Editing a minibinder against a DUF2489 domain-containing protein

The starting design is a 68-residue minibinder whose two helices, joined by a loop, lie against a DUF2489 domain-containing protein from Gammaproteobacteria. Every structure and effect described here comes from computer prediction rather than measurement.

Target: MATSKLPKEYAQVAAVAEQMLSGQIHYLDGALQLSRLRHAVGAYENDPDFFPFIGINHEIDNLPIPGGFEYADQTLRNQYESEINASVEWAKAHSLHQCQALAERFG

Starting design: SRRAMLERRLAYYDFYEEKYKRFEAEHKDEPDWSSGPGGSLHNEENYKRQIASIAGFKAAIRAKLAAL

Folding the sequences together gives this model.
């Protein structure tokens, strides 16, 4: 399919979603990026493929990981390792289907 | 406050739960469809999945409120 309306942001959504699925980026960092990217692609807040990533953002905002999970202070990540891992599993349970859908939809 | 923030998030999810339930009811008789690569898939399964996820988000908020 070819269209002059596929903006750079469409490709970015697909790339982030694919990297989350492959493990190339931390799942929670990708979820935060997808939550922000919905505005760039014109998705409404109730778009079902994006909505779970808003919920993930709300759930993980109490974790003390400034600068993102991939680049957080290693001592702090080790201190909260169990909670972070549980949050990843919870996030996947609520969003993995939509992550796959976004990769297909914008890919 | 943390309690006030969590209560606002719970109200946010109550609002969108009702919105998705209304959307599901308004479209329950429509066949599966998508507006192509740029649109989300619309069907009963996806609406129900979204409503179930919101229930999970609300449960997580309630657990945090109970721990205060």
């Amino acid at each position: 399919m070819a269209t002059s309306k596929l903006p750079k942001e469409y490709a970015q959504v697909a790339a982030v979603a694919e990297q989350m699925l492959s493990g190339q980026i931390h799942y929670l960092d990708g979820a935060l990026q997808l939550s922000r990217l919905r505005h760039a692609v014109g998705a409404y807040e109730n778009d079902p493929d994006f909505f779970p990533f808003i919920g993930i953002n709300h759930e993980i905002d109490n974790l003390p990981i400034p600068g993102g999970f991939e680049y957080a202070d290693q001592t702090l990540r080790n201190q909260y390792e169990s909670e972070i891992n549980a949050s990843v599993e919870w996030a996947k349970a609520h969003s993995l289907h939509q992550c796959q859908a976004l990769a297909e939809r914008f890919g | 406050s943390r309690r006030a923030m969590l209560e606002r998030r719970l109200a946010y999810y109550d609002f969108y739960e009702e919105k998705y339930k209304r959307f599901e009811a308004e479209h329950k008789d429509e066949p599966d469809w998508s507006s192509g690569p740029g649109g989300s898939l619309h069907n009963e399964e996806n609406y129900k999945r979204q409503i179930a996820s919101i229930a999970g988000f609300k449960a997580a908020i309630r657990a945090k409120l109970a721990a205060l």

From the binder's first helix, Y12, Y13, Y16 and Y20 all touch target F51, while R9 forms a salt bridge with target D61. From the second, Q50 and I54 also meet target F51, F57 lies against target F51, P52, G55, W90 and H94, and K64 pairs with target E59. Each step edits the working design, the best binder so far, and is compared with it.

1. Y13->K replaces a first-helix ring that contacts target F51 and hydrogen-bonds to target H58. It comes with P37->V and G39->Q in the loop, where P37 has no steady contact and G39 grazes target R105. Do these edits improve binding? Prediction: no, binding is far worse. The variant has no reliable placement on the target. Losing the ring is a plausible cause, though the loop edits may contribute.

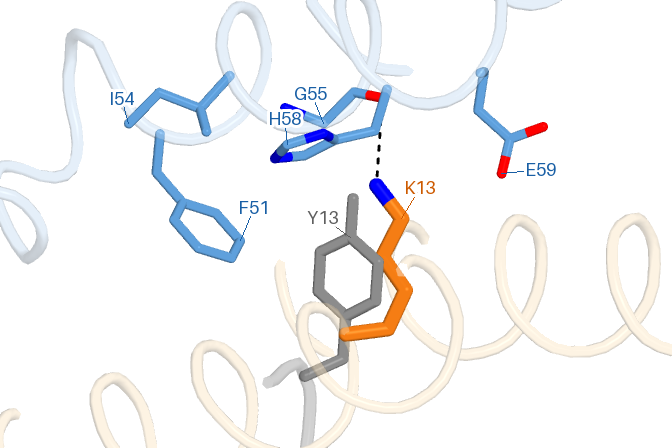
Binder Y13->K, with the old side chain gray, the new one orange, and target F51, I54, G55, H58 and E59 blue. In every panel, a dashed line is a polar contact in that particular model; a bond that most other predictions lack is treated as absent in the text.

2. S53->A removes a hydroxyl from a second-helix residue that only brushes target H94. Would the binder hold the target any differently? Prediction: yes, more weakly. Alanine brushes the same histidine, so the contacts do not explain the decline. The edit is dropped.

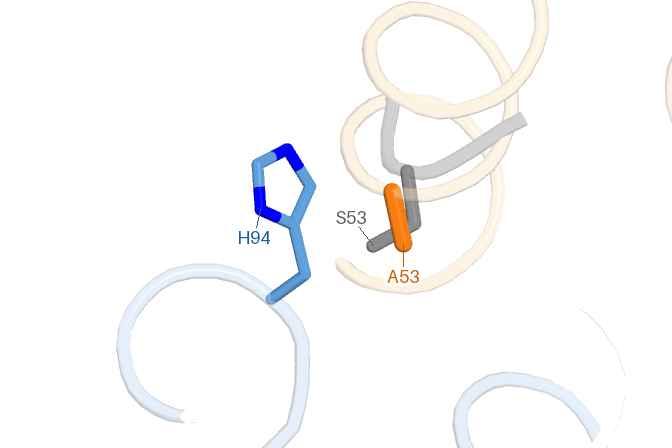
Binder S53->A beside target H94.

3. Q50->L changes a second-helix glutamine that rests against target P48 and F51. What is the effect, in brief? Prediction: enhanced binding. Leucine keeps both contacts and adds target P52, while several loop contacts rearrange and binder Y12 loses its hydrogen bond to target E45. Two prolines and a phenyl ring make a nonpolar surface, which probably suits leucine better than an amide. The edit joins the working design.

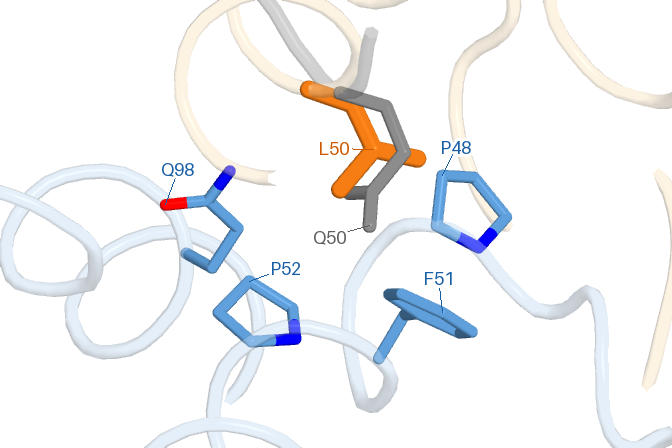
Binder Q50->L with target P48, F51, P52 and Q98.

4. Y13->D comes alone, at a tyrosine now touching target F51, G55 and H58 and hydrogen-bonding to that histidine. What consequence does it have? Prediction: binding becomes much weaker. No dependable pose emerges, and this time a single edit is responsible. Aspartate is probably too short to replace the ring, and it brings negative charge toward a nonpolar patch and nearby target E59.

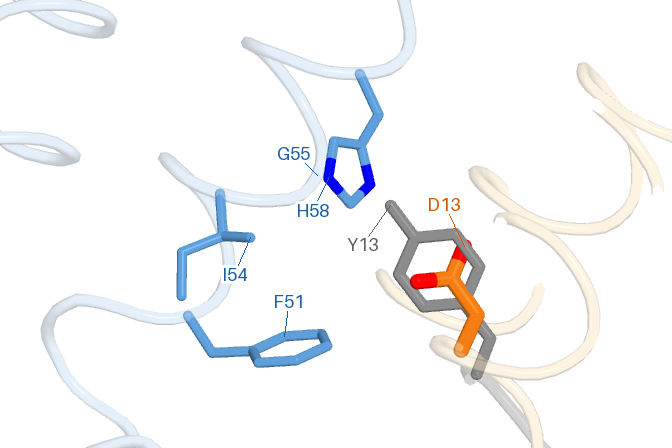
Binder Y13->D with target F51, I54, G55 and H58.

5. F57->Y adds a hydroxyl to the second-helix ring that sits among target F51, P52, G55, W90 and H94. How does binding shift, if at all? Prediction: it shifts sharply downward. The binder no longer settles into a credible position. The site seems to be a snug, largely nonpolar pocket, with no room or hydrogen-bond partner for the extra oxygen.

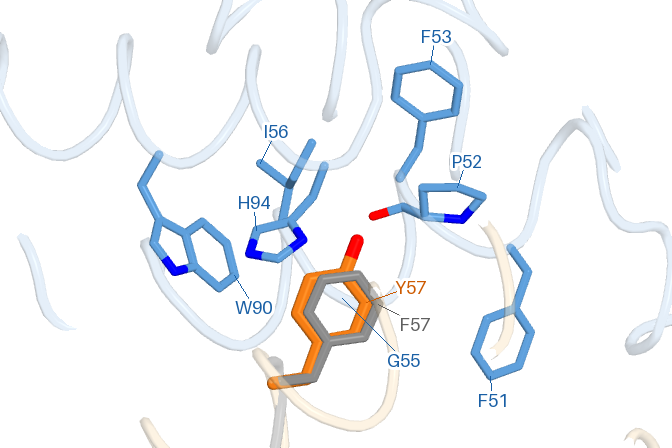
Binder F57->Y, laid onto the earlier design's pose, among target residues including F51, P52, G55, W90 and H94.

6. Y12->F alters a first-helix ring lying against target F51, I54 and H58. With it come K19->Q in the same helix, where lysine grazes target N46, and G56->S in the second, where glycine grazes target W90 and H94. Does the binder bind better? Prediction: yes, binding goes up. F12 keeps the ring's contacts and adds target E45, Q19 has no steady partner, and S56 brushes target H94. Binder Y20 also gains contact with target P48 and the backbone of target D47. The hydroxyl at position 12 appears dispensable, but no one edit can claim the gain. All three are carried forward.

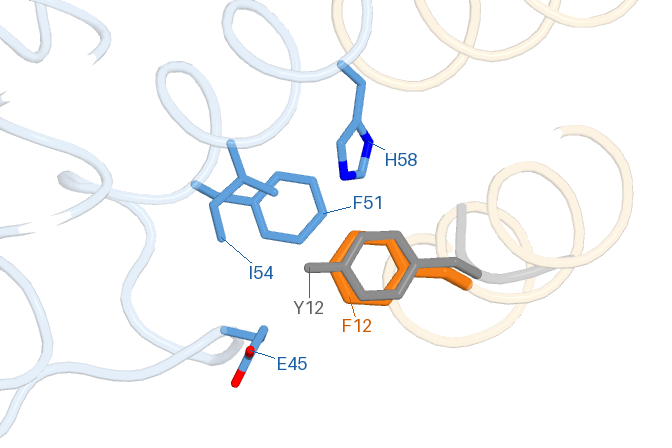
Binder Y12->F with target E45, F51, I54 and H58.

7. S53->L enlarges a serine that now rests on target H94 and hydrogen-bonds to it. Would binding be any different? Prediction: yes, it is far weaker. Leucine touches target P52 and H94 but cannot make the hydrogen bond, and binder Y20 loses its new contacts with target D47 and P48. The added bulk may push the binder out of its fit, so serine stays.

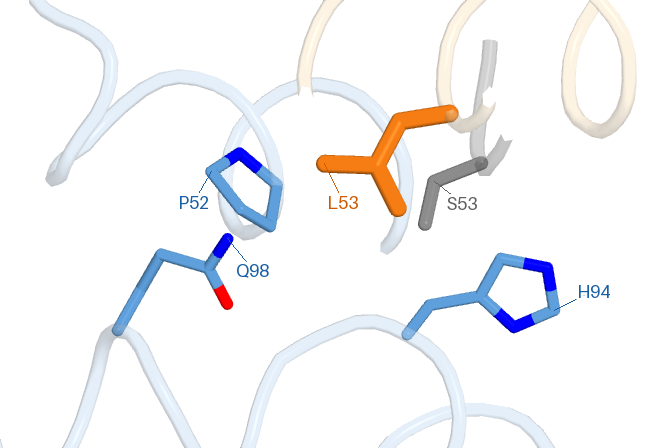
Binder S53->L with target P52, H94 and Q98.

8. Y13->L and F57->H replace the rings that meet target F51, G55 and H58 and the pocket beside target W90, respectively. G36->K changes a loop residue with no steady contact. What is the overall result? Prediction: greatly reduced binding. The model cannot place this variant with confidence. Both rings have proved sensitive on their own, so either replacement could be enough, although these edits are not separated.

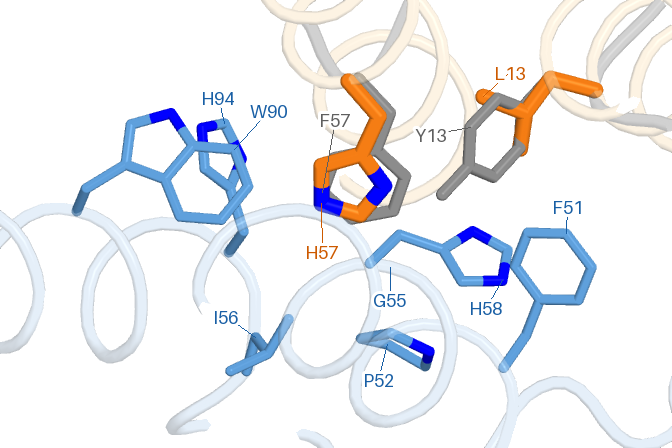
Binder F57->H and Y13->L, laid onto the earlier design's pose, with target residues including F51, G55, H58 and W90.

9. S35->H changes a loop residue with no steady partner. In the second helix, Y47->W enlarges a ring touching target P48, and S53->N replaces the serine bonded to target H94. What follows for binding? Prediction: it becomes much weaker. H35 merely grazes target P48, W47 loses that proline, and N53 bonds to the backbone of target H94. Lost packing at 47 or crowding at 53 could be responsible, and the set is discarded.

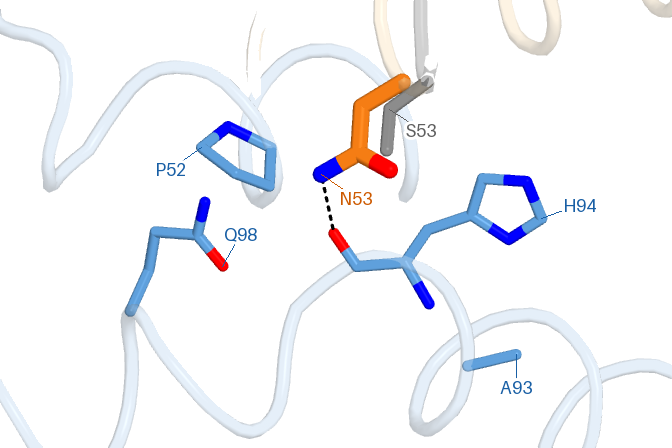
Binder S53->N with target P52, A93, H94 and Q98.

10. Y16->I replaces a first-helix ring touching target E45 and F51. In the binder's second helix, N46->E changes a residue grazing target D49, and A60->M one grazing target E59. Which way does binding move, if it moves? Prediction: it shifts upward. I16 meets target E45, N46 and F51, M60 packs against target E59 and W90, and binder Q19 gains a hydrogen bond to target N46. Binder E46 sits near the like charge of target D49, so the added packing may outweigh some repulsion. All three edits enter the working design, with their individual effects unknown.

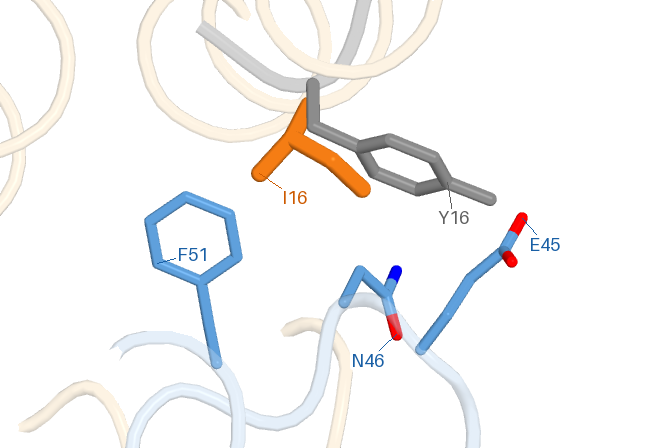
Binder Y16->I with target E45, N46 and F51.

11. I16->T changes the contact with target E45, N46 and F51. Y20->L, also in the first helix, removes a ring that touches target N46 and P48 and bonds to the former's backbone. S53->D puts an acid against target H94. Is binding better? Prediction: no, it is far worse. T16 retains only target F51, L20 has no steady contact, and binder Q19 lets go of target N46. D53 still bonds to target H94. The likely cost is the lost grip on the target's loop around N46, though the new charge may also matter.

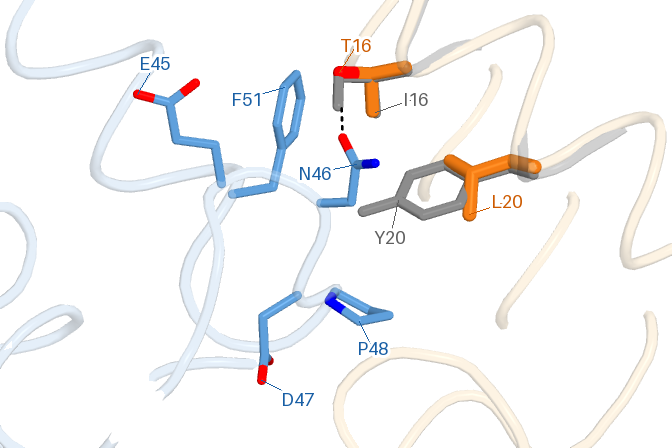
Binder I16->T and Y20->L with target E45, N46, D47, P48 and F51.

12. I61->T changes a second-helix residue with no steady target contact. Would it alter binding? Prediction: yes, binding is stronger. Threonine hydrogen-bonds to target E59, which also gains a salt bridge from binder R9 and a hydrogen bond from binder Y13. Binder S56 now bonds to target W90. Replacing a greasy side chain with a hydroxyl probably lets polar partners gather around the glutamate. The edit is kept.

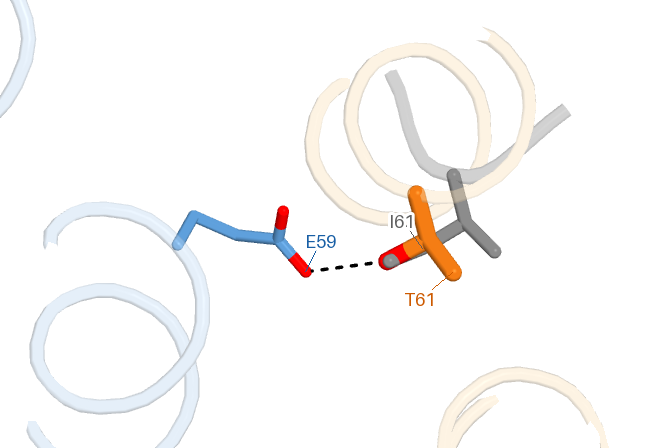
Binder I61->T beside target E59.

13. Y13->N removes the ring touching target F51 and bonding to target H58 and E59. F57->K puts a charge in the pocket between target F51 and W90, and M60->V shortens the contact with target E59 and W90. What is the net effect? Prediction: greatly reduced binding. The binder takes a different pose, in which N13 and K57 meet target H94 and V60 has no steady partner. Losing both rings probably removes what holds the original arrangement in place.

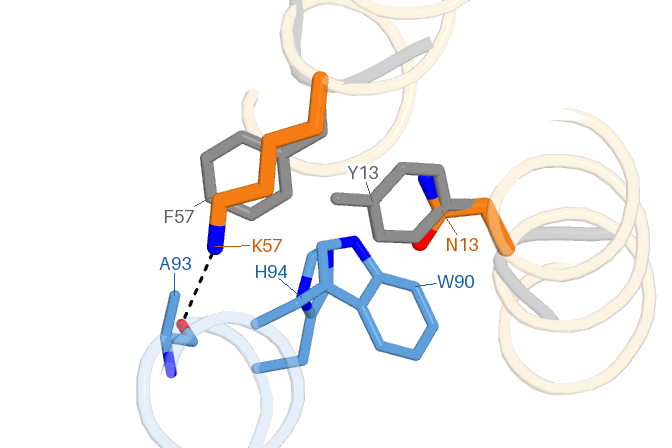
Binder F57->K and Y13->N, with the old binder laid onto the new pose, near target W90, A93 and H94.

14. F57->L exchanges the ring touching target F51, P52, G55, E59, W90 and H94 for a branched hydrocarbon. What does this do to binding? Prediction: it becomes weaker. Leucine stays in the pocket but misses target P52 and H94, and binder R9 and Y13 lose their links to target E59. Nonpolar character seems to preserve the pose, while the phenyl ring fills the space better and is retained.

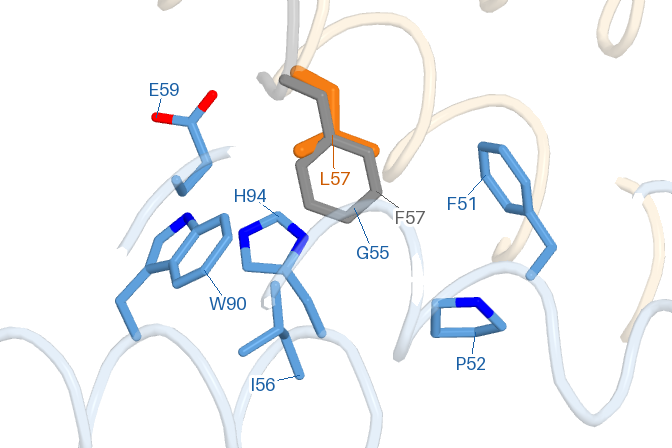
Binder F57->L among target residues including F51, P52, G55, E59, W90 and H94.

15. Q19->W replaces a glutamine that touches and hydrogen-bonds to target N46. Is there any shift in binding? Prediction: it barely shifts. Tryptophan lies against the same asparagine without the hydrogen bond. Either its broad surface compensates or the bond contributes little. The working design keeps Q19.

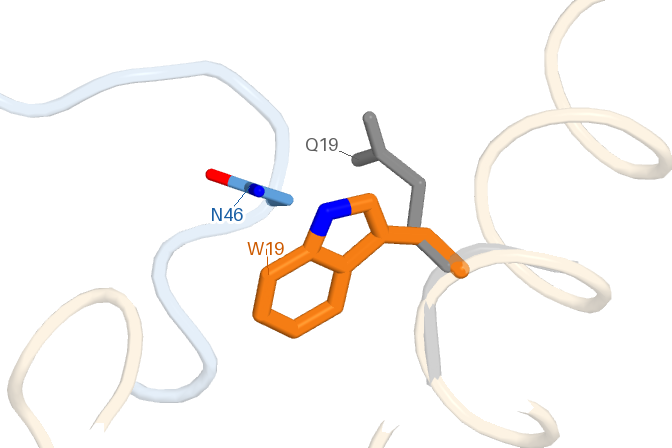
Binder Q19->W beside target N46.

16. A4->E in the first helix and S35->P in the loop change residues without steady contacts, while S53->A removes the hydroxyl bonded to target H94. Does binding improve? Prediction: no, it stays about the same. E4 and P35 remain unengaged, and A53 still touches target H94, though binder F57 no longer does. Unlike step 2, alanine brings no evident penalty, perhaps because of the accompanying edits or the changed interface. None of the three is adopted.

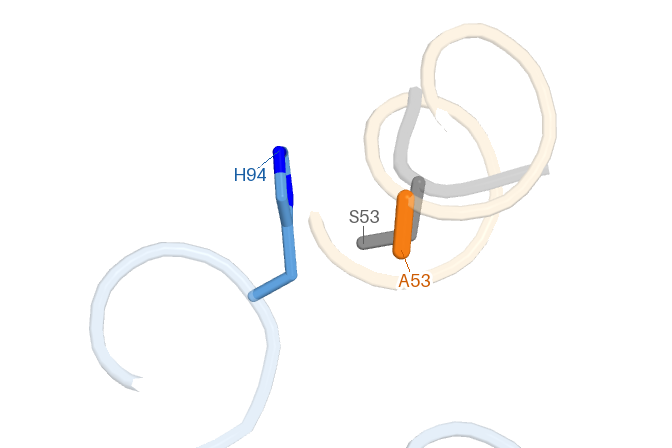
Binder S53->A next to target H94.

17. M5->R places a positive charge early in the first helix, where methionine just reaches target D61. Would the binder behave any differently? Prediction: no, it binds essentially as before. Arginine finds no steady contact, suggesting that an opposite charge nearby is not enough to produce a salt bridge. M5 stays.

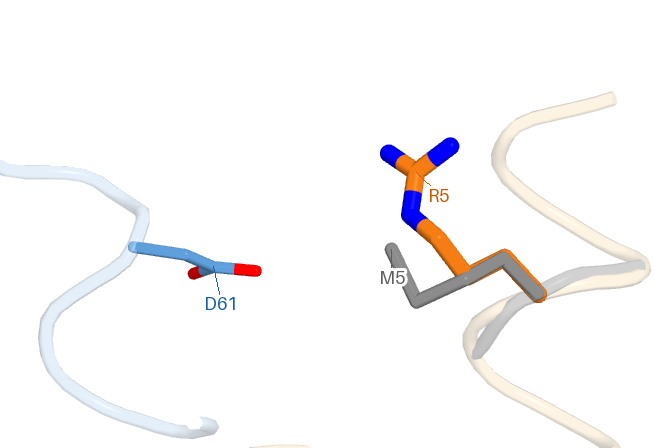
Binder M5->R near target D61.

18. F12->S removes the ring against target E45, F51, I54 and H58, and Y13->Q its neighbour against target F51, H58 and E59. S40->K changes a loop residue grazing target P48. How can the result be summed up? Prediction: reduced binding. S12 bonds to target E45, Q13 has no steady contact, and K40 still only grazes the proline. Binder R9 loses its bonds to target H58, E59 and D61. The two rings probably supply packing and help position that arginine, and the edits are dropped.

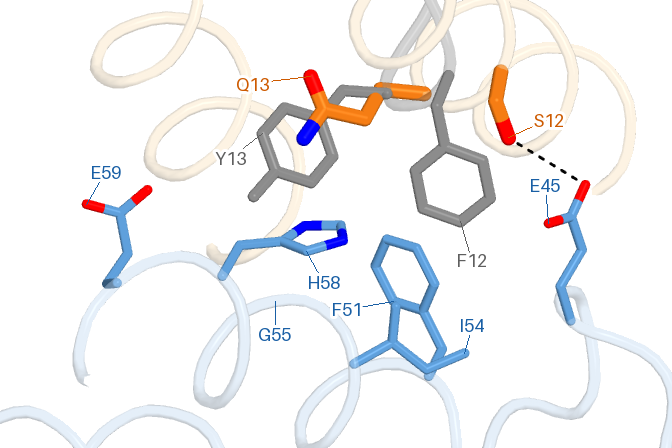
Binder F12->S and Y13->Q with target E45, F51, I54, G55, H58 and E59.

19. S40->F puts a ring on the loop where serine lightly touches target P48. What consequence does it have? Prediction: essentially none. Phenylalanine does lie against the proline, but extra contact at this edge of the interface seems to add little. S40 stays.

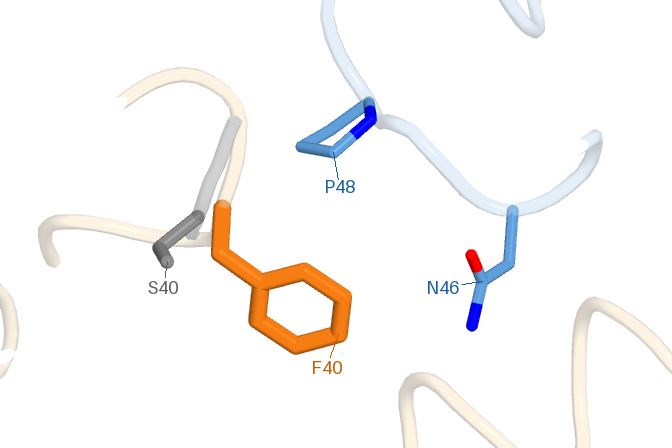
Binder S40->F with target N46 and P48.

The best design overall is the working design from step 12, which is predicted to bind far better than the start. It carries Y12->F, Y16->I, K19->Q, N46->E, Q50->L, G56->S, A60->M and I61->T.

Final design: SRRAMLERRLAFYDFIEEQYKRFEAEHKDEPDWSSGPGGSLHNEEEYKRLIASIASFKAMTRAKLAAL

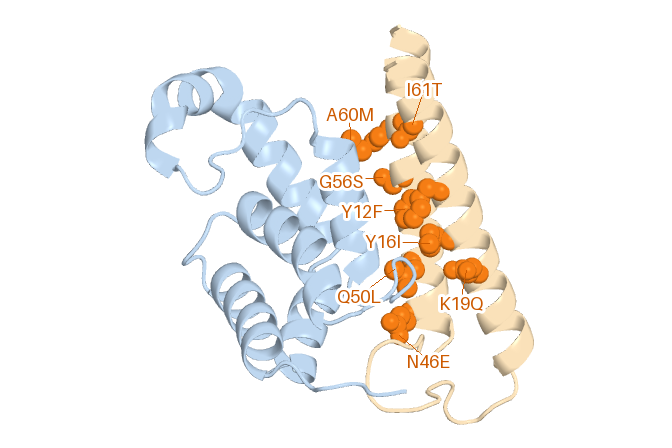
The final complex, with the target pale blue, the binder pale orange and the side chains that differ from the start as orange spheres.

The predictions favor a nonpolar core around target F51 and P52, bordered by polar contacts. Binder position 57 does best as phenylalanine, in the pocket running to target W90 and H94, and position 13 as tyrosine, which covers target F51 and bonds to target H58 and E59. Leucine at 50 suits the target's prolines, and threonine at 61 joins binder R9 and K64 around target E59. The favored design also has F12, I16 and M60 for packing and Y20 against the target's N46 loop, though these positions were only edited in groups.

At binder position 53 the predictions favor a small side chain, with serine the safest. They argue against bulk there, against polar or charged groups at 57, and against giving up the tyrosine at 13. The peripheral edits tried at binder positions 5, 19 and 40 on their own offer little expected gain.